Client: A lone phenylalanine sits among lysines and aliphatic side chains at this site on a PRC-barrel domain protein from Archaeoglobi.

The target is: MIGEISTLLGLKVYTDEGRYVGVVKDLVLDVENRRIKSLAISDYNKTLINSKAKGVLIPYRLVKAVGDIVIVKDVFKAKKEED

The starting minibinder is: SKYDVNVVVEKDIYNGKEQPVAYILITGDGPYPLFMAIPANSEFQGGYPTLIEIIADEIKEDYEVEDEEEVKEVAEEIAEEIKEKIEELEEEEN

Co-folded model of the target and the binder:
Amino acid sequence: MIGEISTLLGLKVYTDEGRYVGVVKDLVLDVENRRIKSLAISDYNKTLINSKAKGVLIPYRLVKAVGDIVIVKDVFKAKKEED
Amino acid sequence: SKYDVNVVVEKDIYNGKEQPVAYILITGDGPYPLFMAIPANSEFQGGYPTLIEIIADEIKEDYEVEDEEEVKEVAEEIAEEIKEKIEELEEEEN
Repeated sequence: MIGEISTLLGLKVYTDEGRYVGVVKDLVLDVENRRIKSLAISDYNKTLINSKAKGVLIPYRLVKAVGDIVIVKDVFKAKKEED
Repeated sequence: SKYDVNVVVEKDIYNGKEQPVAYILITGDGPYPLFMAIPANSEFQGGYPTLIEIIADEIKEDYEVEDEEEVKEVAEEIAEEIKEKIEELEEEEN
């Protein structure tokens, strides 16, 4: 359990459309059910996530794949209209 | 408004069933980004008003927002987006 969880820390996060999201800084655990609830993402792409927060919690349900990187469903806004 | 709302509806496993799931991201001038994932099929019990209530309850539960009128306005915007995305999804299946 700890080994698999610790391998997530520091991985870069991309969407399934190839857009960079950020870096896994920490995990939020559901201790009662022994599951990962959320990924705490730092250094996130401000173009995709317009916020002043230092980090963002991404529900683990969004994760599609984990390997050398983390791939999440792309729920992020497209570029503004003039783009 | 001071917020940005992004909604994606895709078929996914939720509660052991493959069904439309809405993945919602709210950003902007709020204190924190809010992510949620909820079932979004067009036959959800009670229809559109019930969907609004479900979304509003999720926002209140996760972030303890005190302004219920603001929460309802955001939930209504999200529910309308979900309806549009479901219609798009159903058209692709036909």

Consultant: Every structure and binding outcome here is a computed prediction, not a measurement. Edits are always to the binder, and each mutant is compared with the working design, the best so far.

Client: How does affinity compare after Tyr14→Trp and Pro33→Ala?

Consultant: Predicted affinity is much higher, and both edits stay. The pose shifts, and Ala33, on strand 3, makes backbone hydrogen bonds with target Gly55 and Leu57, plausibly helped by the amide hydrogen proline lacks. Trp14 keeps tyrosine's contact with target Arg61. Neither edit can take sole credit.

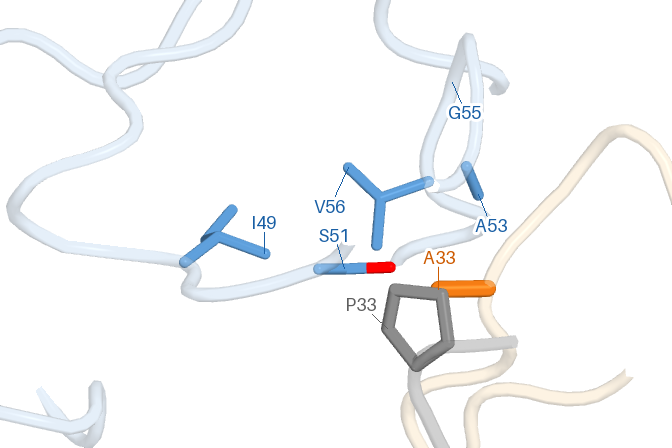
Pro33→Ala, old side chain gray and new orange, with target Ile49, Gly55 and Val56 in blue. Only one of the repeated predictions is pictured each time, with dashes for its possible hydrogen bonds; the description keeps to bonds found in a majority of the models.

Client: Do Tyr32→Val and Ala33→Leu push affinity up or down?

Consultant: Sharply down, in the prediction. Loop residue Tyr32 lay against target Ala40 and Gly55 through Leu57, but the mutant has no reliable pose to compare.

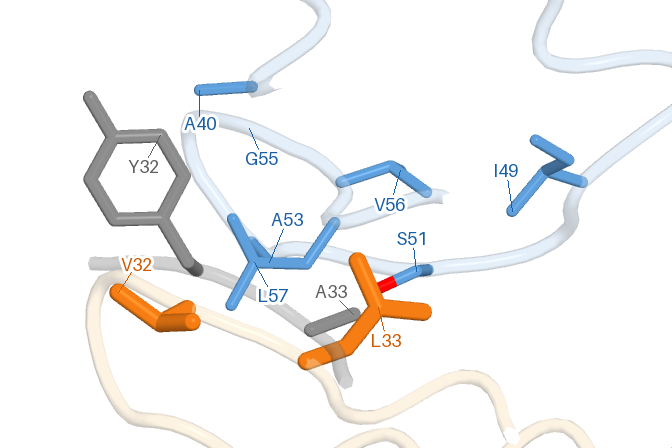
Tyr32→Val and Ala33→Leu, with target Ala40, Val56 and Leu57.

Client: Do Trp14→Tyr and Tyr32→Ile favour binding or disfavour it?

Consultant: They disfavour predicted binding. Tyr14 still meets target Arg61, while Ile32 keeps target Val56 and Leu57 but loses Ala40 and Gly55. Either smaller side chain might bury less surface.

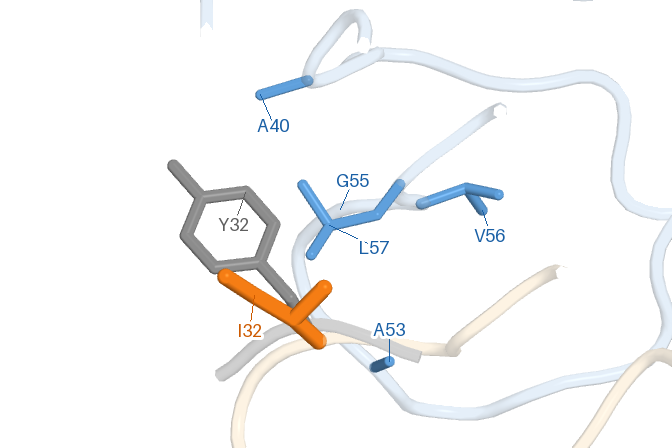
Tyr32→Ile, with target Ala40, Gly55, Val56 and Leu57.

Client: After Tyr32→Glu, does the binder attach better?

Consultant: No, it is predicted to attach far less well, with no dependable pose. A carboxylate probably suits the nonpolar patch around target Leu57 poorly.

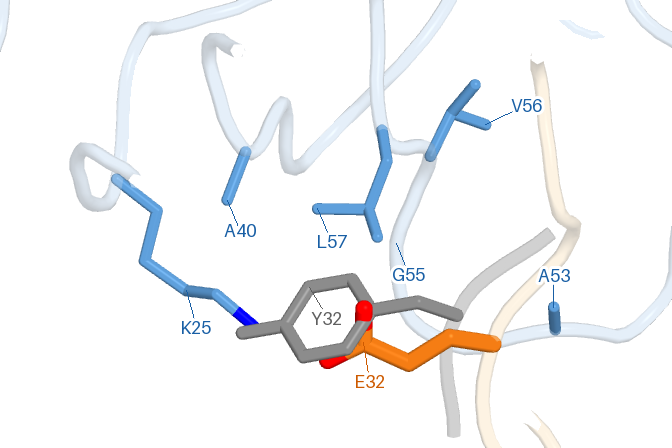
Tyr32→Glu, with target Lys25, Ala40 and Leu57.

Client: Do Ala33→Ile and Phe35→Val weaken or strengthen the association?

Consultant: Neither, as modelled, so the working design stands. Ile33 keeps the backbone bonds and adds contacts including target Tyr44 and Ile49. Val35 trades target Leu62, Val75 and Phe76 for Ile58. Gains and losses may cancel.

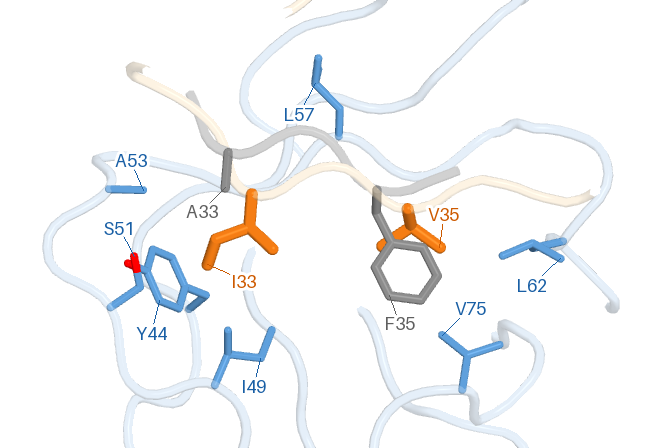
Ala33→Ile and Phe35→Val, with target Tyr44, Ile49 and Leu62.

Client: Imagine Phe35→Val paired with Asn6→Asp. How would affinity compare?

Consultant: Computed affinity is higher, and both carry forward. On strand 1, Asp6 reaches target Lys77, where asparagine had no lasting contact, and binder Glu81 gains a salt bridge to that lysine. Val35 rests on target Ile58 and Pro59. Charge attraction plausibly contributes.

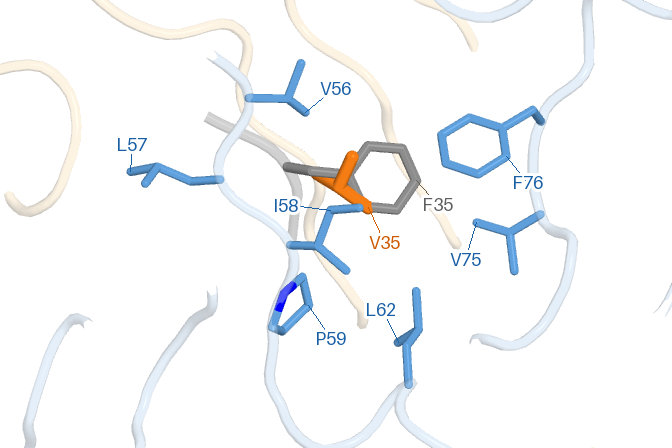
Phe35→Val, with target Ile58, Pro59 and Phe76.

Client: Which way does Ala33→Lys move affinity?

Consultant: Far down, by prediction, and no convincing pose emerges. Alanine sat against target Val56, where a long, charged chain may disrupt the backbone pairing.

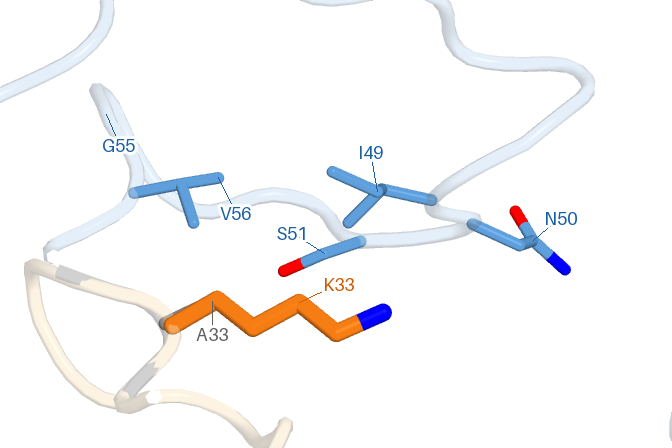
Ala33→Lys, with target Ile49, Gly55 and Val56.

Client: Is binding favoured by Leu25→Phe with Val35→Tyr?

Consultant: Modelled binding is disfavoured. Phe25, on strand 2, adds target Ser51 and Lys79, and Tyr35 reaches target Val75 and Phe76. However, binder Glu10 loses its salt bridge to target Lys73, so the rings may displace useful contacts.

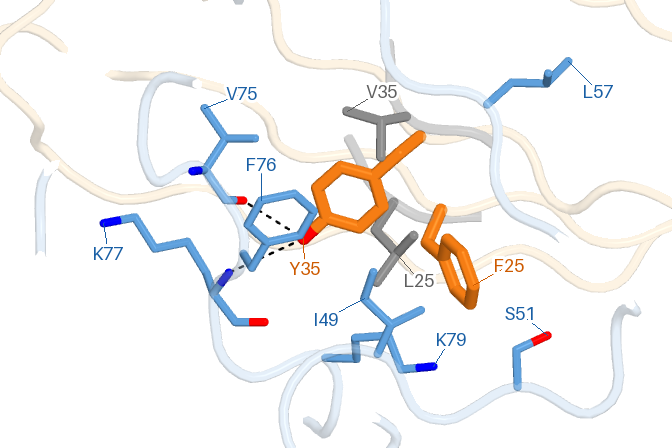
Leu25→Phe and Val35→Tyr, with target Ile49, Val75 and Phe76.

Client: Does attachment improve with Asp6→Tyr and Val35→Leu?

Consultant: No, it is predicted to be about as before, and neither stays. Both new side chains touch target Phe76, but the bridge from binder Glu81 to target Lys77 disappears, perhaps offsetting the extra packing.

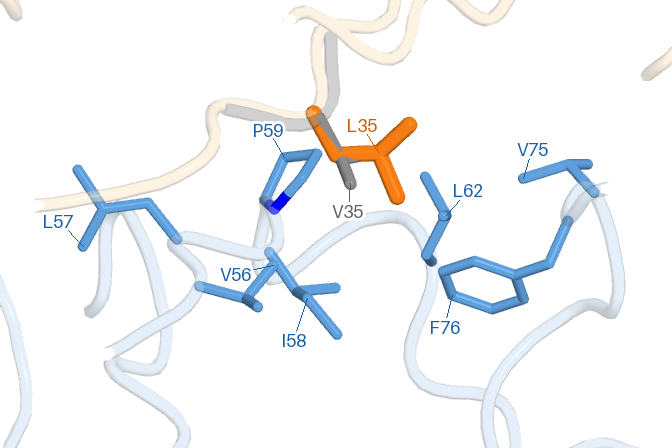
Val35→Leu, with target Leu62, Val75 and Phe76.

Client: Is the association weaker or stronger with Asp6→Asn and Leu25→Phe?

Consultant: Weaker, as computed. Position 6 moves from target Lys77 to Lys79, and binder Glu81 again loses its bridge. Phe25 simply keeps leucine's contact with target Ile49. The missing charge or the added bulk could be responsible.

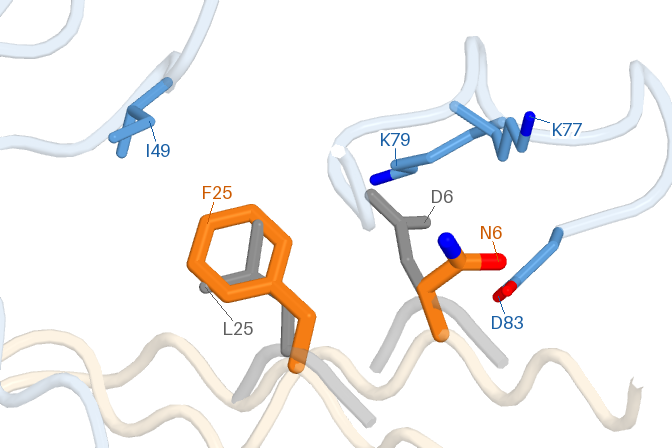
Asp6→Asn and Leu25→Phe, with target Ile49, Lys77 and Lys79.

Client: How would a mutant with Asp6→Gly and Tyr23→Ser compare?

Consultant: Its expected affinity is much lower. Gly6 lets go of target Lys77. On strand 2, Tyr23 spanned target Leu62, Lys73 and Val75, whereas the short serine reaches only Val75. Both losses may matter.

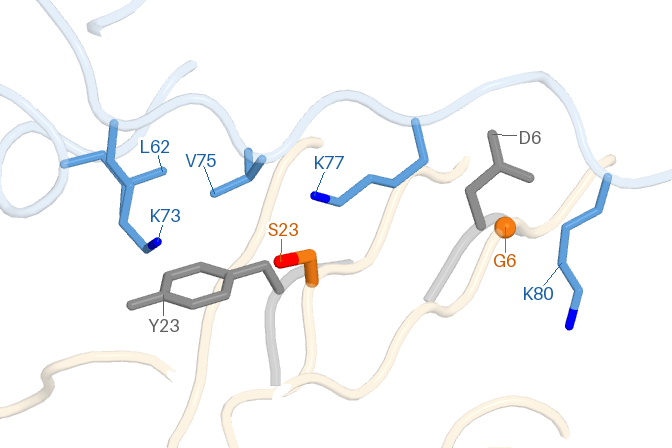
Asp6→Gly and Tyr23→Ser, with target Leu62, Val75 and Lys77.

Client: Does Gly30→Gln send affinity up or down?

Consultant: Up, in the prediction, and it joins the working design. Either loop residue only grazes target Ala53, so the contacts don't explain the gain.

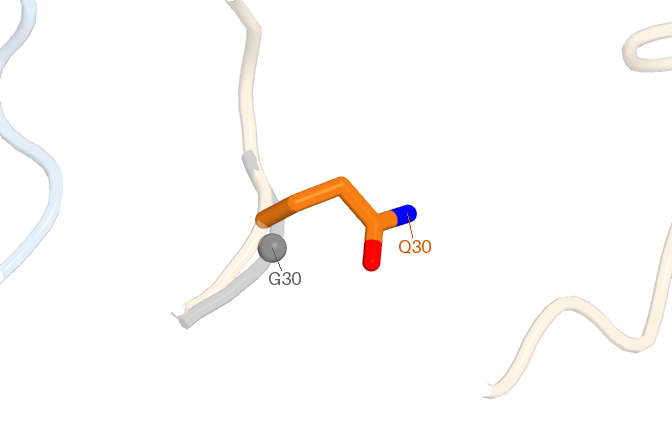
Gly30→Gln, with no target residue near enough to draw.

Client: Do Asp12→Lys and Ala33→Tyr help binding or hinder it?

Consultant: They greatly hinder predicted binding, leaving no trustworthy pose. Asp12 formed a salt bridge with target Lys73, which lysine could repel, and tyrosine may crowd the paired backbones.

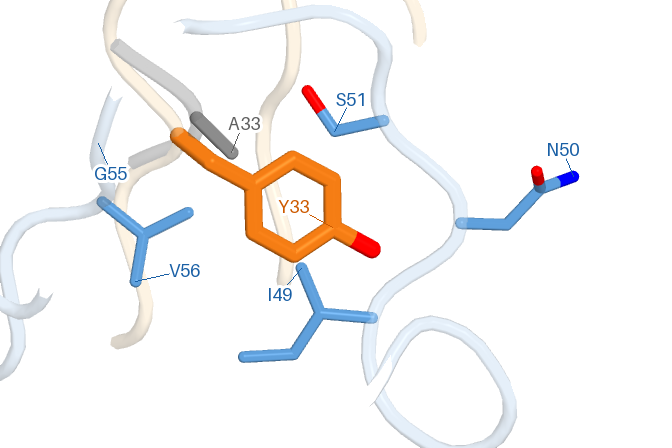
Ala33→Tyr, with target Ile49, Gly55 and Val56.

Client: With Ala33→Leu alone, does the binder hold on better?

Consultant: No, its modelled hold is far weaker. Leucine reaches target Ile49 but loses the backbone bond to target Gly55. Isoleucine kept that bond when introduced with Val35, so shape may matter as well as size.

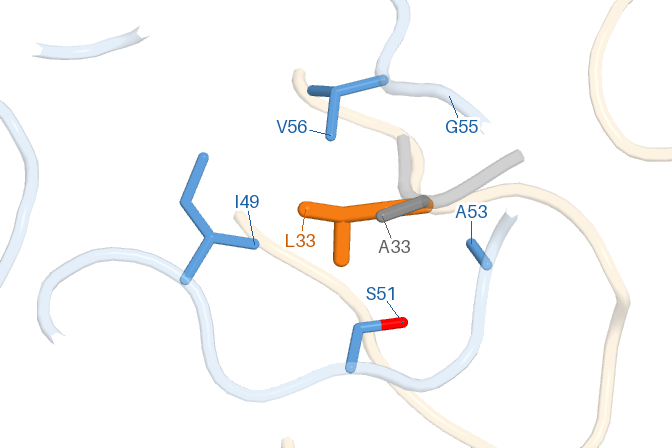
Ala33→Leu, with target Ile49, Gly55 and Val56.

Client: Do Trp14→Asp and Val35→Tyr strengthen or weaken the association?

Consultant: They are predicted to weaken it greatly. Despite its opposite charge, Asp14 makes no stable contact with target Arg61, suggesting that a ring serves better there. Tyr35 also leaves target Ile58 and Pro59 for Ile49, Val56 and Phe76, and may share the blame.

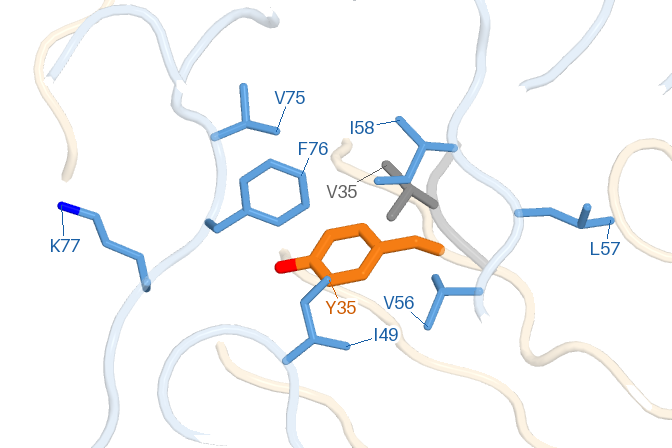
Val35→Tyr, with target Ile49, Val56 and Phe76.

Client: Where does affinity stand after Gln30→Gly and Val35→Phe?

Consultant: Lower, as computed. Gly30 undoes an earlier gain, so phenylalanine's share is unclear. Its ring swaps target Ile58 and Pro59 for Leu62, Val75 and Phe76, while binder Glu10 and Tyr23 lose target Lys73.

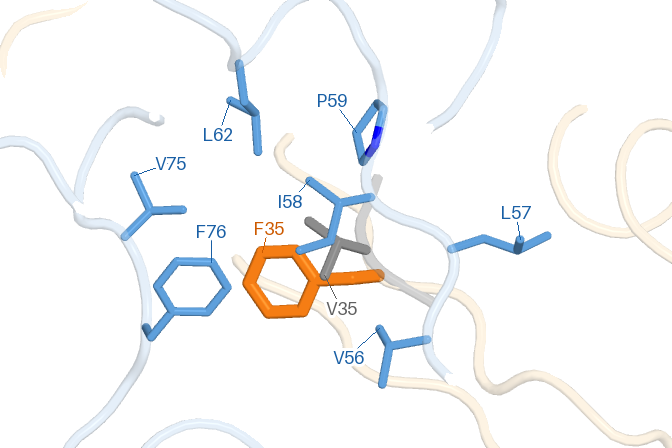
Val35→Phe, with target Leu62, Val75 and Phe76.

Client: Do Asp12→Asn and Glu61→Asp raise or lower affinity?

Consultant: Neither, the prediction suggests, so they are not kept. Asp61, on helix 1, preserves the salt bridge to target Lys37. Asn12 loses the one to target Lys73, which may be dispensable while binder Glu10 still pairs there.

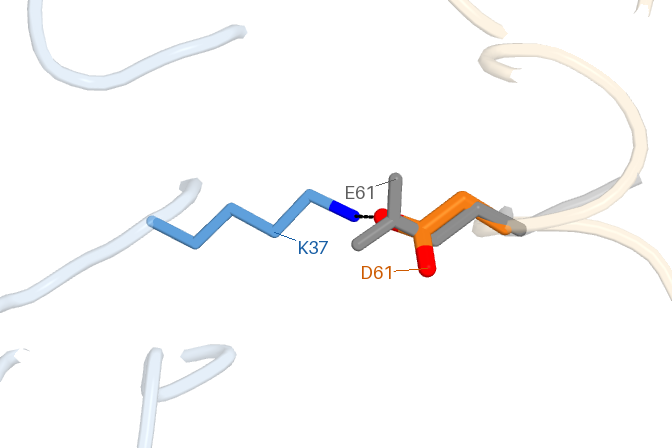
Glu61→Asp, with target Lys37.

Client: Do Tyr32→Ile and Asp62→Val favour binding or disfavour it?

Consultant: They favour predicted binding, and both stay. On helix 1, position 62 exchanges a salt bridge with target Lys37 for nonpolar contact with target Leu57. Ile32 also touches that leucine and trades target Lys54 for Val56. Together they may enclose it better, though neither edit is isolated.

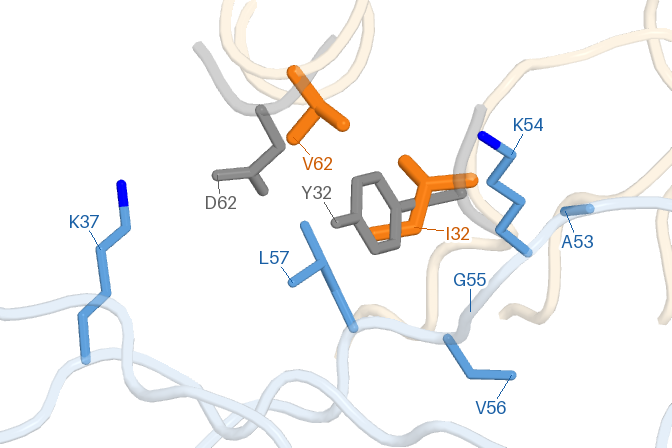
Tyr32→Ile and Asp62→Val, with target Lys37, Val56 and Leu57.

Client: Which design is best overall?

Consultant: That one, predicted to bind far better than the start. It carries Asn6→Asp, Tyr14→Trp, Gly30→Gln, Tyr32→Ile, Pro33→Ala, Phe35→Val and Asp62→Val.

Its sequence is: SKYDVDVVVEKDIWNGKEQPVAYILITGDQPIALVMAIPANSEFQGGYPTLIEIIADEIKEVYEVEDEEEVKEVAEEIAEEIKEKIEELEEEEN

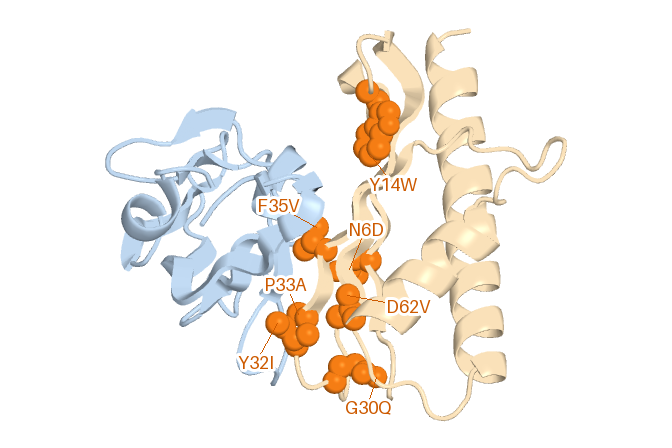
The final complex, target pale blue and binder pale orange, with side chains changed from the start as orange spheres.

Client: What does this target want from a binder?

Consultant: The predictions favour a strand that pairs with the backbone of target Gly55 and Leu57, with alanine at binder position 33 and valine at 35, where leucine also seems tolerated. Nonpolar side chains at binder positions 32, 34 and 62 gather around target Leu57.

Around that core, they favour binder Trp14 against target Arg61, binder Tyr23 across target Leu62, Lys73 and Val75, and acidic residues facing target Lys77, Lys73 and Lys37. Binder Gln30 helps for no evident reason.

They argue against leucine or lysine at binder position 33 and glutamate at 32. Less certainly, since these changes came in pairs, they discourage proline or tyrosine at 33, phenylalanine at 25, aromatic rings at 35, and removing the rings at 14 or 23.